# A nanobody against a phosphopantetheine-binding protein from Methylosinus

Target, phosphopantetheine-binding protein (possibly one domain of it): MADDPQEKAKLVEEIIEVIAAEGMVDRTKVTPDATIESLDLKSVDIVMILTALEEKFNVYIPMDGSLQDAKTVEALIGAIAEYVMKEREKQ

Starting nanobody, residues numbered sequentially along the chain: QVQLVETGGGLVQAGGSLRLSCVASGGTLTIIEMGWFRQAPGKERDFVAGIFIDTGFSYYQDSVKGRFTISRDNAKNTVYLQMNSLKPEDTAVYYCKATVSRSRTDPNRSDVWGRGTLVTVSS

Computed backbone of the complex, before any changes:
């Protein structure tokens, strides 16, 4: 089995870069306790971020389940990273 | 030249706690992330926990999740590993690692290792 923690950490870094680029936010503000609101991200920003992530990882990212339940940026990013890892395992 | 010094190792009973510290000093390179690895006698060095220095995002090996917490104090250039509910299988030399680069955007990265600190958990 692949080493999930280090693969997840690499994905988390990549997701943070996309959030910062697409949302036009300072990377240092993308902290674990940040929220969509604290980063001043609007609905259109979220759509653009998810679209960029789908293209980057070549997956479809449904906005449901643990993604909808995420209250912090840490939880949201973690859920996306875990989803991407699971999609990669399906081959 | 970034240098890493670990402290806080020692002997502790199963169920006990220890706090490891890793102080980074020297050099002009940007520290991207820091982490902890451990090596038990006769085994390979295994990842334990890591943290991104600029954002504070952390990640853990499954076997320590919920028991260990990595944290940082950027003012002191220090990361900590709080180890709770220690088990005999946590016995190992714990090494601090830093990943460094000329800048956060420079893909050319290098690893720096500390000398390690011994943690012994008695049953």
């Amino acid at each position: 089995m692949a080493d999930d923690p280090q693969e997840k950490a690499k994905l988390v870094e990549e997701i943070i870069e996309v959030i910062a680029a697409e949302g036009m936010v300072d990377r240092t503000k993308v902290t674990p306790d940040a929220t969509i609101e604290s980063l001043d991200l609007k609905s259109v920003d979220i759509v653009m971020i998810l679209t960029a992530l789908e293209e980057k990882f070549n997956v479809y990212i449904p906005m449901d389940g643990s993604l909808q339940d995420a209250k912090t940026v840490e939880a949201l990013i973690g859920a996306i990273a875990e989803y991407v890892m699971k999609e990669r395992e399906k081959q | 030249q970034v240098q890493l010094v670990e402290t806080g190792g020692g002997l502790v009973q199963a169920g006990g706690s220890l706090r490891l510290s890793c102080v980074a000093s020297g050099g002009t390179l940007t520290i991207i992330e820091m982490g902890w690895f451990r090596q038990a006698p006769g085994k390979e060095r295994d990842f334990v926990a890591g943290i991104f220095i600029d954002t504070g995002f952390s990640y853990y090996q499954d076997s320590v999740k919920g028991r260990f917490t990595i944290s940082r104090d950027n003012a002191k250039n220090t990361v900590y590993l709080q180890m709770n509910s220690l088990k005999p299988e946590d016995t190992a030399v714990y090494y601090c690692k830093a990943t460094v680069s000329r800048s956060r955007t420079d893909p050319n990265r290098s690893d720096v290792w500390g000398r390690g600190t011994l943690v012994t958990v008695s049953s």

Every structure and every change in binding described here was computed, not measured.

Step 1. The mutations are F57W and Y59R, both in CDR2, and the template is the starting design. The double mutant is inferior by the score, so the template stays. In the template, Phe57 is buried among the target's Val12, Ile16, Thr31, Pro32, Val73, Glu74 and Ile77, while Tyr59 covers the target's Ala9. With both changes, the model no longer places either side chain reliably. Trp57 may be too bulky for a site that phenylalanine already fills, and Arg59 brings a charge to a small nonpolar residue; the pair cannot tell which matters more.

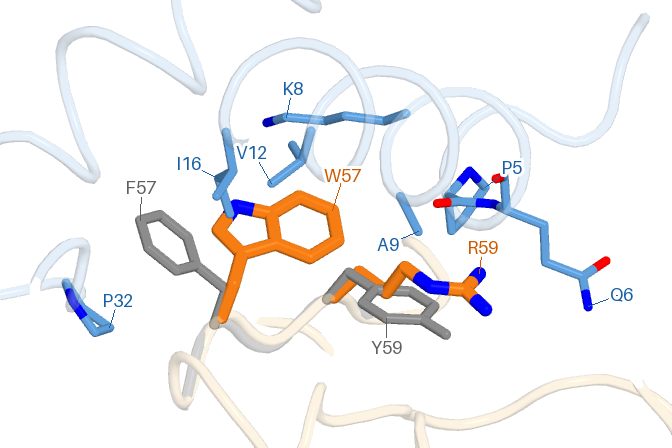
Binder mutations F57W and Y59R laid onto the earlier pose, with the old side chains gray, the new ones orange and the target's residues, including Ala9, Val12, Ile16 and Pro32, blue. Dashes in these pictures mark polar contacts in a single prediction; only those that persist from model to model count as bonds in the text.

Step 2. F52E in CDR2 is combined with R104I and R109Y in CDR3. This variant is predicted to destabilize the complex, and the template is kept. Phe52 lies against the target's Ala9 and Glu13, Arg109 forms a salt bridge with Glu13, and Arg104 sits near the target's Arg27, an unfavorable pairing of like charges. None of the three new residues has a dependable position in the model. A likely reason is charge: Glu52 would bring a negative group towards Glu13 just as the positive partner at 109 is removed. Any relief from losing Arg104 does not show.

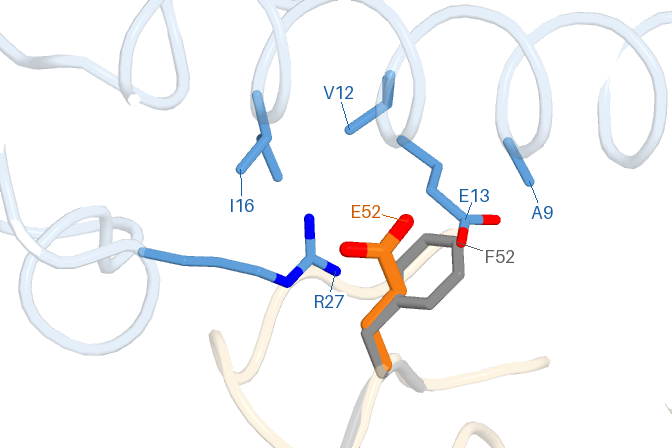
Binder mutation F52E laid onto the earlier pose, near the target's Ala9, Val12, Glu13, Ile16 and Arg27.

Step 3. Here the mutations are T55F and Y59S, again in CDR2. By the score the result is inferior, and the template remains unchanged. Thr55 is a small residue resting on the target's Arg27 and Val30, and Tyr59 covers Ala9. The model settles on no reliable arrangement for the replacements. Phe55 is much larger than threonine, whereas Ser59 is too small and polar to replace an aromatic ring, so either change could plausibly contribute.

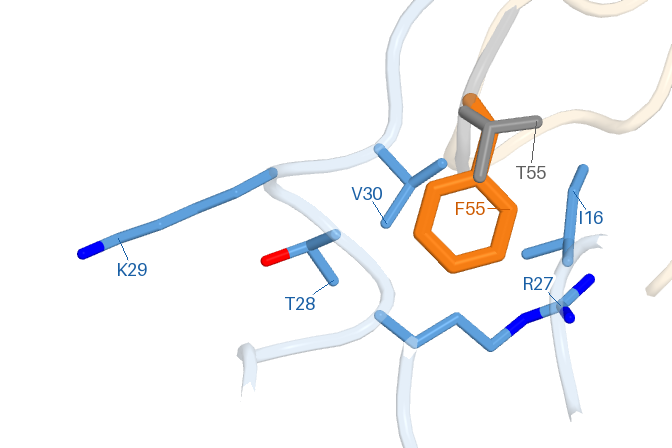
Binder mutation T55F laid onto the earlier pose, beside the target's Ile16, Arg27, Thr28, Lys29 and Val30.

Step 4. I32N in CDR1 joins D54Q and T55L in CDR2. The triple mutant is predicted to destabilize the complex and is not carried forward. Ile32 only grazes the target's Glu13, but Asp54 both touches Arg27 and forms a salt bridge with it, and Thr55 rests on Arg27 and Val30. Afterwards, the modelled interface is too uncertain to assign contacts to the new side chains. Glutamine is polar but uncharged, so the loss of the salt bridge is a reasonable suspect, though the other two mutations share the blame.

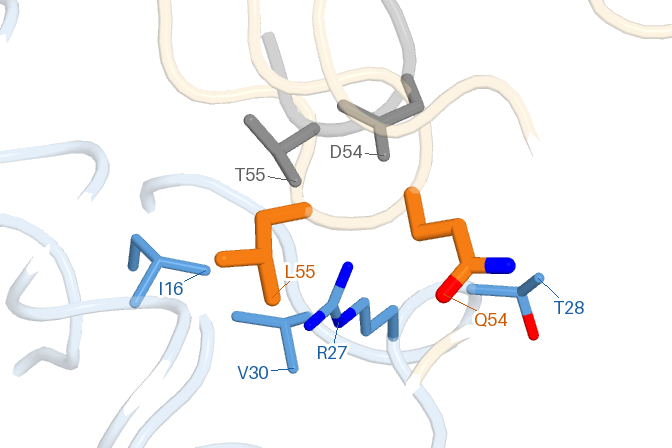
Binder mutations D54Q and T55L, with the target's Ile16, Arg27, Thr28 and Val30.

Step 5. The mutations are F52Y in CDR2 and R109Y in CDR3. Together they are inferior by the score, leaving the template in place. Phe52 contacts the target's Ala9 and Glu13, and Arg109 pairs with Glu13 through opposite charges. Neither tyrosine is placed with confidence. Tyrosine keeps an aromatic ring at 52 but cannot supply the positive charge lost at 109, which may be the heavier cost.

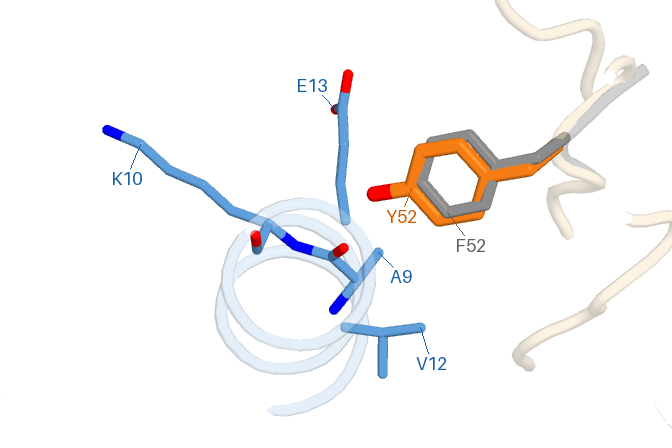
Binder mutation F52Y laid onto the earlier pose, near the target's Ala9, Lys10, Val12 and Glu13.

Step 6. Three CDR2 mutations are made at once: D54Q, G56W and Y59I. The variant is predicted to destabilize the complex, and the template is retained. Asp54 holds the target's Arg27 by a salt bridge, Gly56 makes only slight contact with Pro32, and Tyr59 covers Ala9. The new loop has no trustworthy placement against the target. Losing the charge at 54 and forcing a large tryptophan in at 56 are both plausible causes; the trial does not separate them from the loss of the ring at 59.

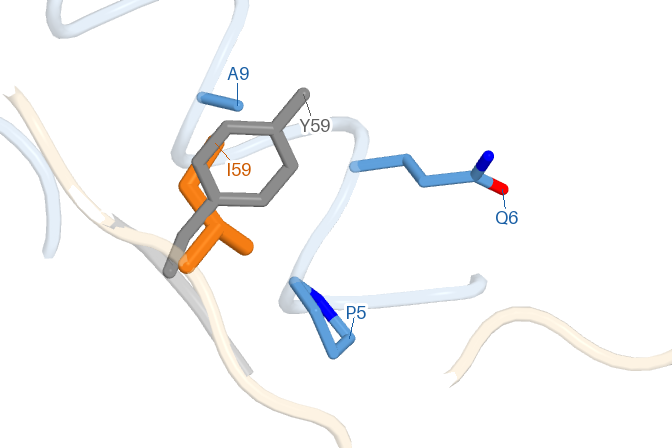
Binder mutation Y59I laid onto the earlier pose, beside the target's Pro5, Gln6 and Ala9.

Step 7. I32L in CDR1, F57Q in CDR2 and R104I in CDR3 are tried together. By the score this combination is inferior, and the template stands. Ile32 has little contact with the target's Glu13, and Arg104 lies near the like-charged Arg27. Phe57 has far more to lose, surrounded as it is by Val12, Ile16, Thr31, Pro32, Val73, Glu74 and Ile77. The model gives no dependable contacts for the replacements. Polar glutamine is a poor substitute for an aromatic ring in a largely nonpolar setting, which probably accounts for some of the loss.

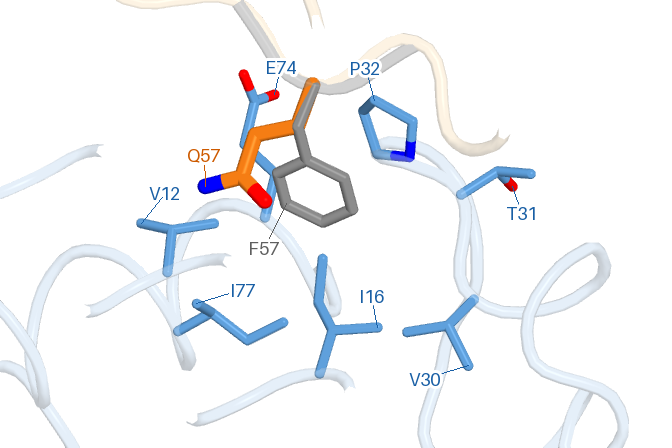
Binder mutation F57Q laid onto the earlier pose, with the target's Val12, Ile16, Val30, Thr31, Pro32, Glu74 and Ile77.

Step 8. I32F, in CDR1, is a single mutation. It leaves the score essentially unchanged, and the template is kept. Ile32 makes only marginal contact with the target's Glu13, and Phe32 makes no lasting contact at all. Nearby, the binder's own Glu33 now comes close to the target's Glu13, where like charges should repel. The larger ring therefore buys nothing visible at this edge of the interface.

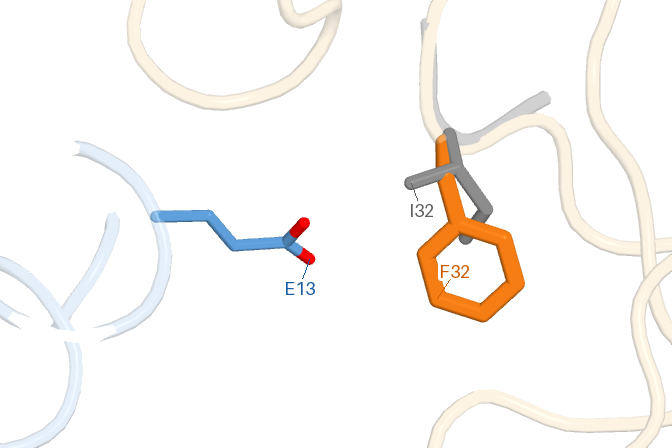
Binder mutation I32F, with the target's Glu13.

Step 9. E33M, the neighboring CDR1 position, is also tested alone. It is inferior by the score, so Glu33 stays in the template. Glu33 has no lasting contact with the target, and Met33 is not placed with confidence either. Removing a negative charge near the target's Glu13 looks sensible on paper, but the contacts do not explain why it fails to help in this template.

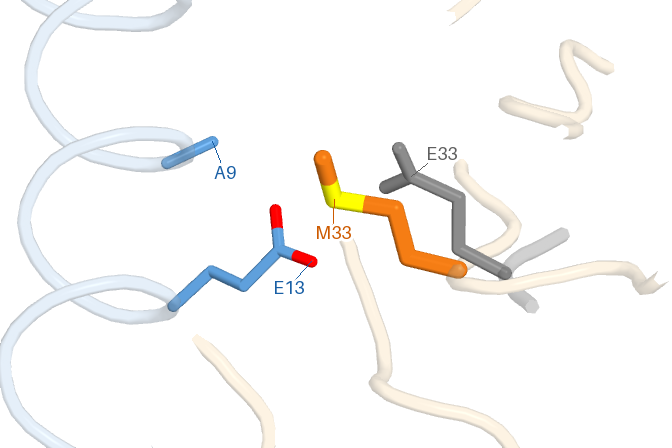
Binder mutation E33M, near the target's Ala9 and Glu13.

Step 10. G56F puts an aromatic ring in place of a CDR2 glycine. The change is predicted to destabilize the complex, and the template is unchanged. Gly56 just reaches the target's Pro32; Phe56 has no reliable position there. Since glycine has no side chain, the likeliest difficulty is the sheer size of the newcomer.

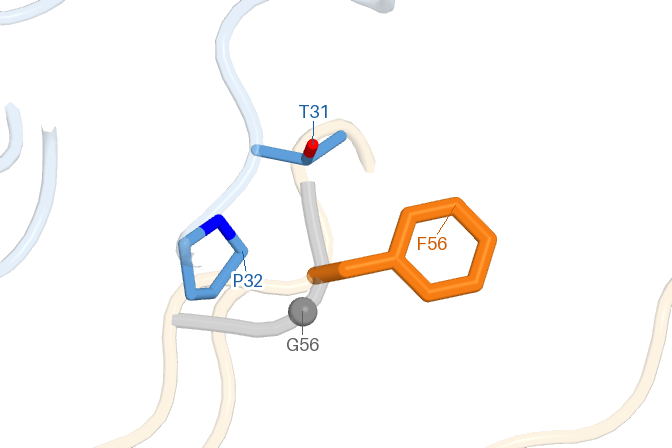
Binder mutation G56F, beside the target's Thr31 and Pro32.

Step 11. T30V in CDR1 is paired with Y59F in CDR2. The double mutant is far superior by the score and becomes the new template. Residue 30 has no lasting contact with the target before or after. At 59, tyrosine covers the target's Ala9, whereas phenylalanine covers Ala9 and also reaches Val12. Dropping the hydroxyl leaves a fully nonpolar ring, which plausibly suits these two nonpolar neighbors, although this trial alone does not exclude a contribution from Val30.

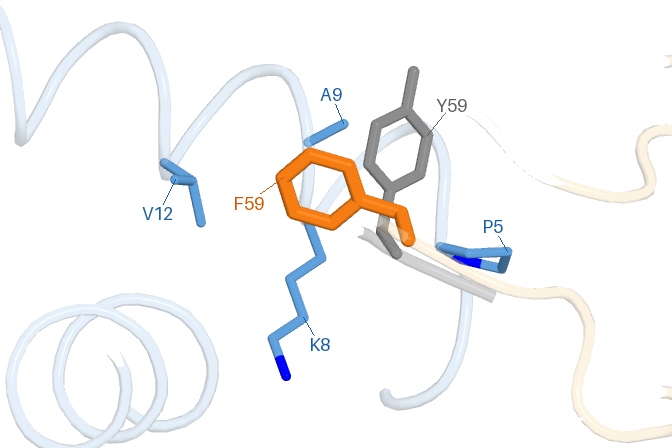
Binder mutation Y59F, with the target's Pro5, Lys8, Ala9 and Val12.

Step 12. E33M in CDR1, F52L in CDR2 and R104Y in CDR3 are introduced together. The trio is predicted to stabilize the complex further, and all three mutations enter the template. Met33 now lies against the target's Glu13, where Glu33 had no steady contact. Leu52 exchanges Ala9 for Val12 while keeping Glu13, and Tyr104 still rests on Arg27 but without the like charge of arginine. The binder's Ile32 and Phe37 also gain contacts, with Glu13 and Gln6. Less charge repulsion is a fair inference, but the gain belongs to the set; E33M alone did not help in the earlier template.

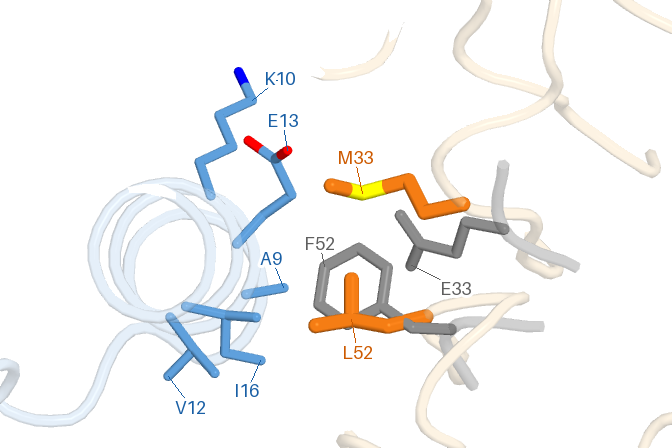
Binder mutations E33M and F52L, with the target's Ala9, Lys10, Val12, Glu13 and Ile16.

Step 13. F59Y and Y104R return both positions to their starting residues. The variant is far inferior by the score, and the template is kept. Phe59 covers the target's Lys8, Ala9 and Val12, and Tyr104 rests on Arg27. Neither restored residue has a trustworthy placement. The hydroxyl at 59 and the positive charge facing Arg27 are both credible causes, not separated here.

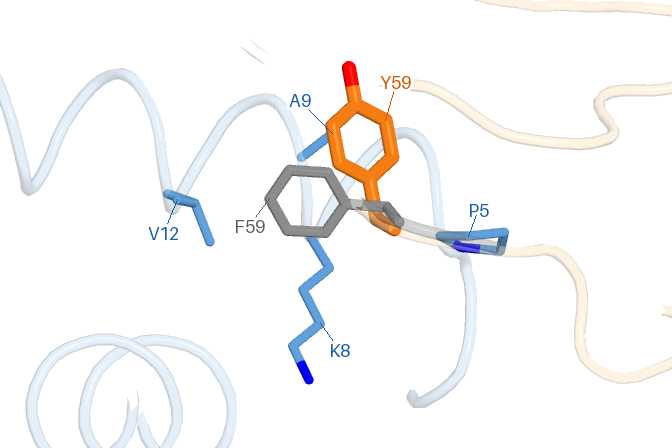
Binder mutation F59Y, with the target's Pro5, Lys8, Ala9 and Val12.

Step 14. G56V places a modest branched side chain in CDR2. It is predicted to stabilize the complex, and Val56 joins the template. Yet its contact with the target's Pro32 remains as slight as glycine's. Elsewhere, the binder's Lys97, in CDR3, gains a hydrogen bond with the target's Gln6. The contacts at 56 do not account for the gain, though valine is evidently tolerated better than the large rings modelled there earlier.

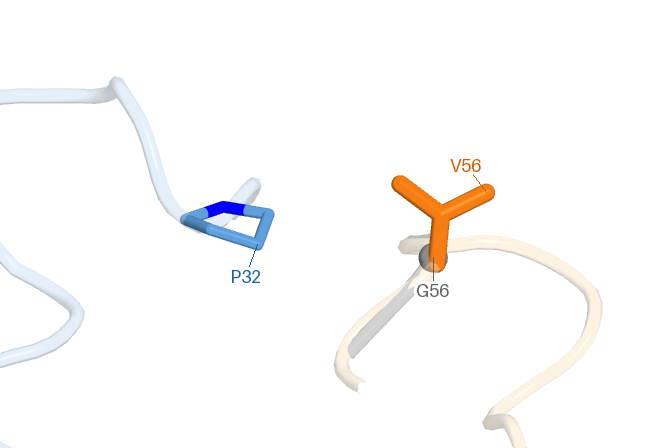
Binder mutation G56V, beside the target's Pro32.

Step 15. L52N, V56T and F59P all fall in CDR2. The triple mutant is far inferior by the score, and the template stays. Leu52 contacts the target's Val12 and Glu13, Val56 lightly meets Pro32, and Phe59 covers Lys8, Ala9 and Val12. The model gives none of the replacements a settled position. Asparagine is more polar than leucine, and proline lacks the aromatic ring, so nonpolar contact is probably lost at both 52 and 59.

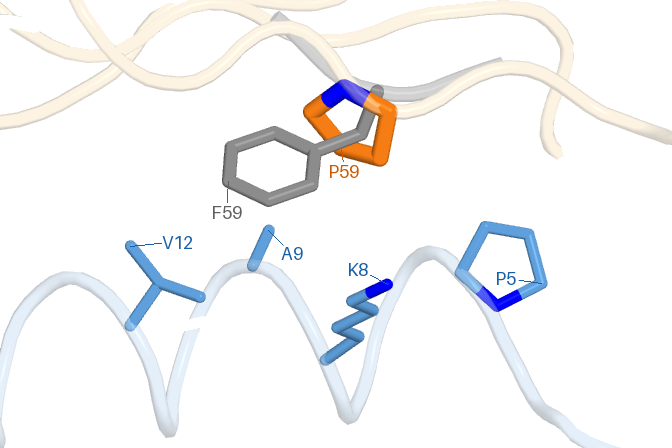
Binder mutation F59P laid onto the earlier pose, with the target's Pro5, Lys8, Ala9 and Val12.

Step 16. L52D in CDR2 is combined with K97F and R109K in CDR3. This set is predicted to destabilize the complex strongly and is not carried forward. Here the contacts can be followed. Asp52 gains a salt bridge with the target's Arg27 but sits close to the like-charged Glu13. Phe97 loses the hydrogen bond with Gln6, and Lys109, despite keeping a positive charge, loses the salt bridge with Glu13. Phe57 picks up Val73, while Phe59 lets go of Lys8. One new salt bridge apparently does not repay these losses.

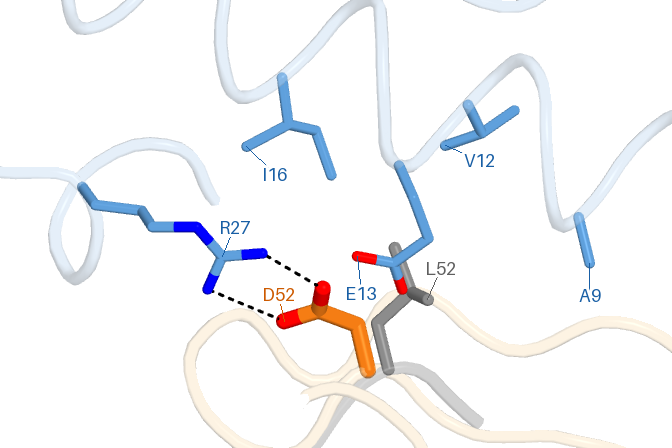
Binder mutation L52D, among the target's Ala9, Val12, Glu13, Ile16 and Arg27.

Step 17. F59Y is now made alone. It is far inferior by the score, so Phe59 remains in the template. Phenylalanine covers the target's Lys8, Ala9 and Val12; the tyrosine has no dependable pose. Because the two residues differ only by a hydroxyl, this trial isolates its cost in the current template, probably that of placing a polar group against a mostly nonpolar patch.

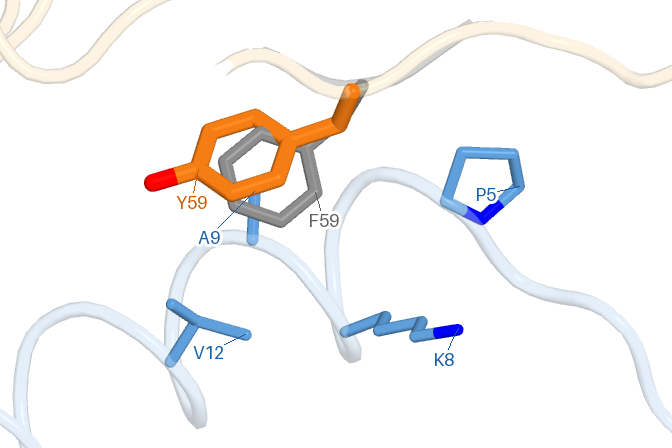
Binder mutation F59Y as a single change, with the target's Pro5, Lys8, Ala9 and Val12.

Step 18. The mutations are M33N in CDR1 and T55L in CDR2. The pair is predicted to destabilize the complex strongly, and the template is kept. Met33 lies against the target's Ala9 and Glu13, while Thr55 touches Ile16, Arg27 and Val30. Neither replacement is positioned reliably. Asn33 gives up nonpolar surface, and Leu55 is bulkier than threonine; the trial cannot apportion the loss.

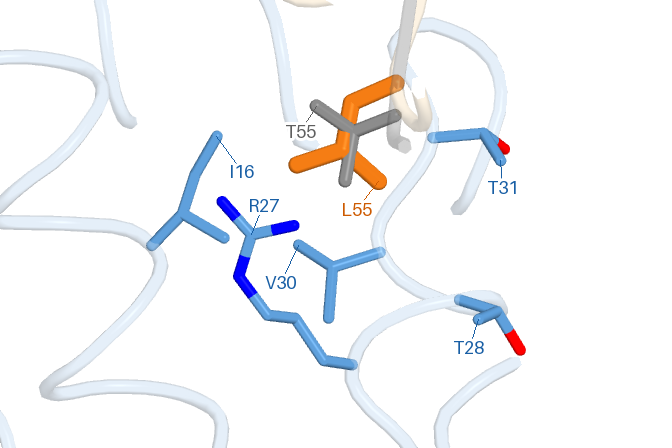
Binder mutation T55L, with the target's Ile16, Arg27, Thr28, Val30 and Thr31.

The best design is therefore the template from step 14, carrying T30V, E33M, F52L, G56V, Y59F and R104Y. It is far superior to the starting design by the score, and its modelled interface is confident.

Final design: QVQLVETGGGLVQAGGSLRLSCVASGGTLVIIMMGWFRQAPGKERDFVAGILIDTVFSFYQDSVKGRFTISRDNAKNTVYLQMNSLKPEDTAVYYCKATVSRSYTDPNRSDVWGRGTLVTVSS

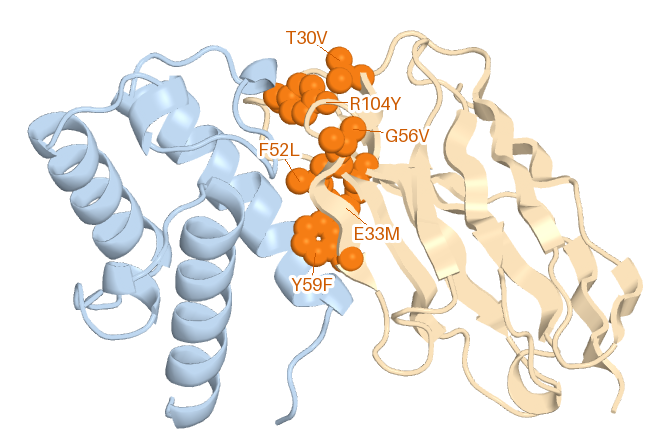
The whole final complex, with the target pale blue, the binder pale orange and the side chains that differ from the start shown as orange spheres.

What this target wants from a binder, as far as the predictions go, is a nonpolar CDR2 framed by a few well-placed charges. The clearest lesson is at 59, where phenylalanine is favored over Lys8, Ala9 and Val12 and even the added hydroxyl of tyrosine is costly. Phenylalanine is also the best residue tried at 57, among Val12, Ile16, Pro32 and Ile77; tryptophan and glutamine fared worse, though always in company. At 52, leucine belongs to a favorable set, while polar or acidic replacements appear only in losing ones.

Charge should answer charge. The predictions favor keeping Asp54 opposite the target's Arg27 and Arg109 opposite Glu13, since every variant lacking either one lost, always alongside other mutations. Tyrosine at 104 and methionine at 33 avoid like charges near Arg27 and Glu13, but their benefit was seen only in combination.

Size matters at the edges. Position 56 accepts valine but not a lone phenylalanine, and threonine at 55 is best left alone, as larger leucine and phenylalanine appeared only in losing combinations. The things to avoid are polar groups against the Ala9 and Val12 patch, acidic groups near Glu13, and bulky side chains where CDR2 meets Val30 and Pro32.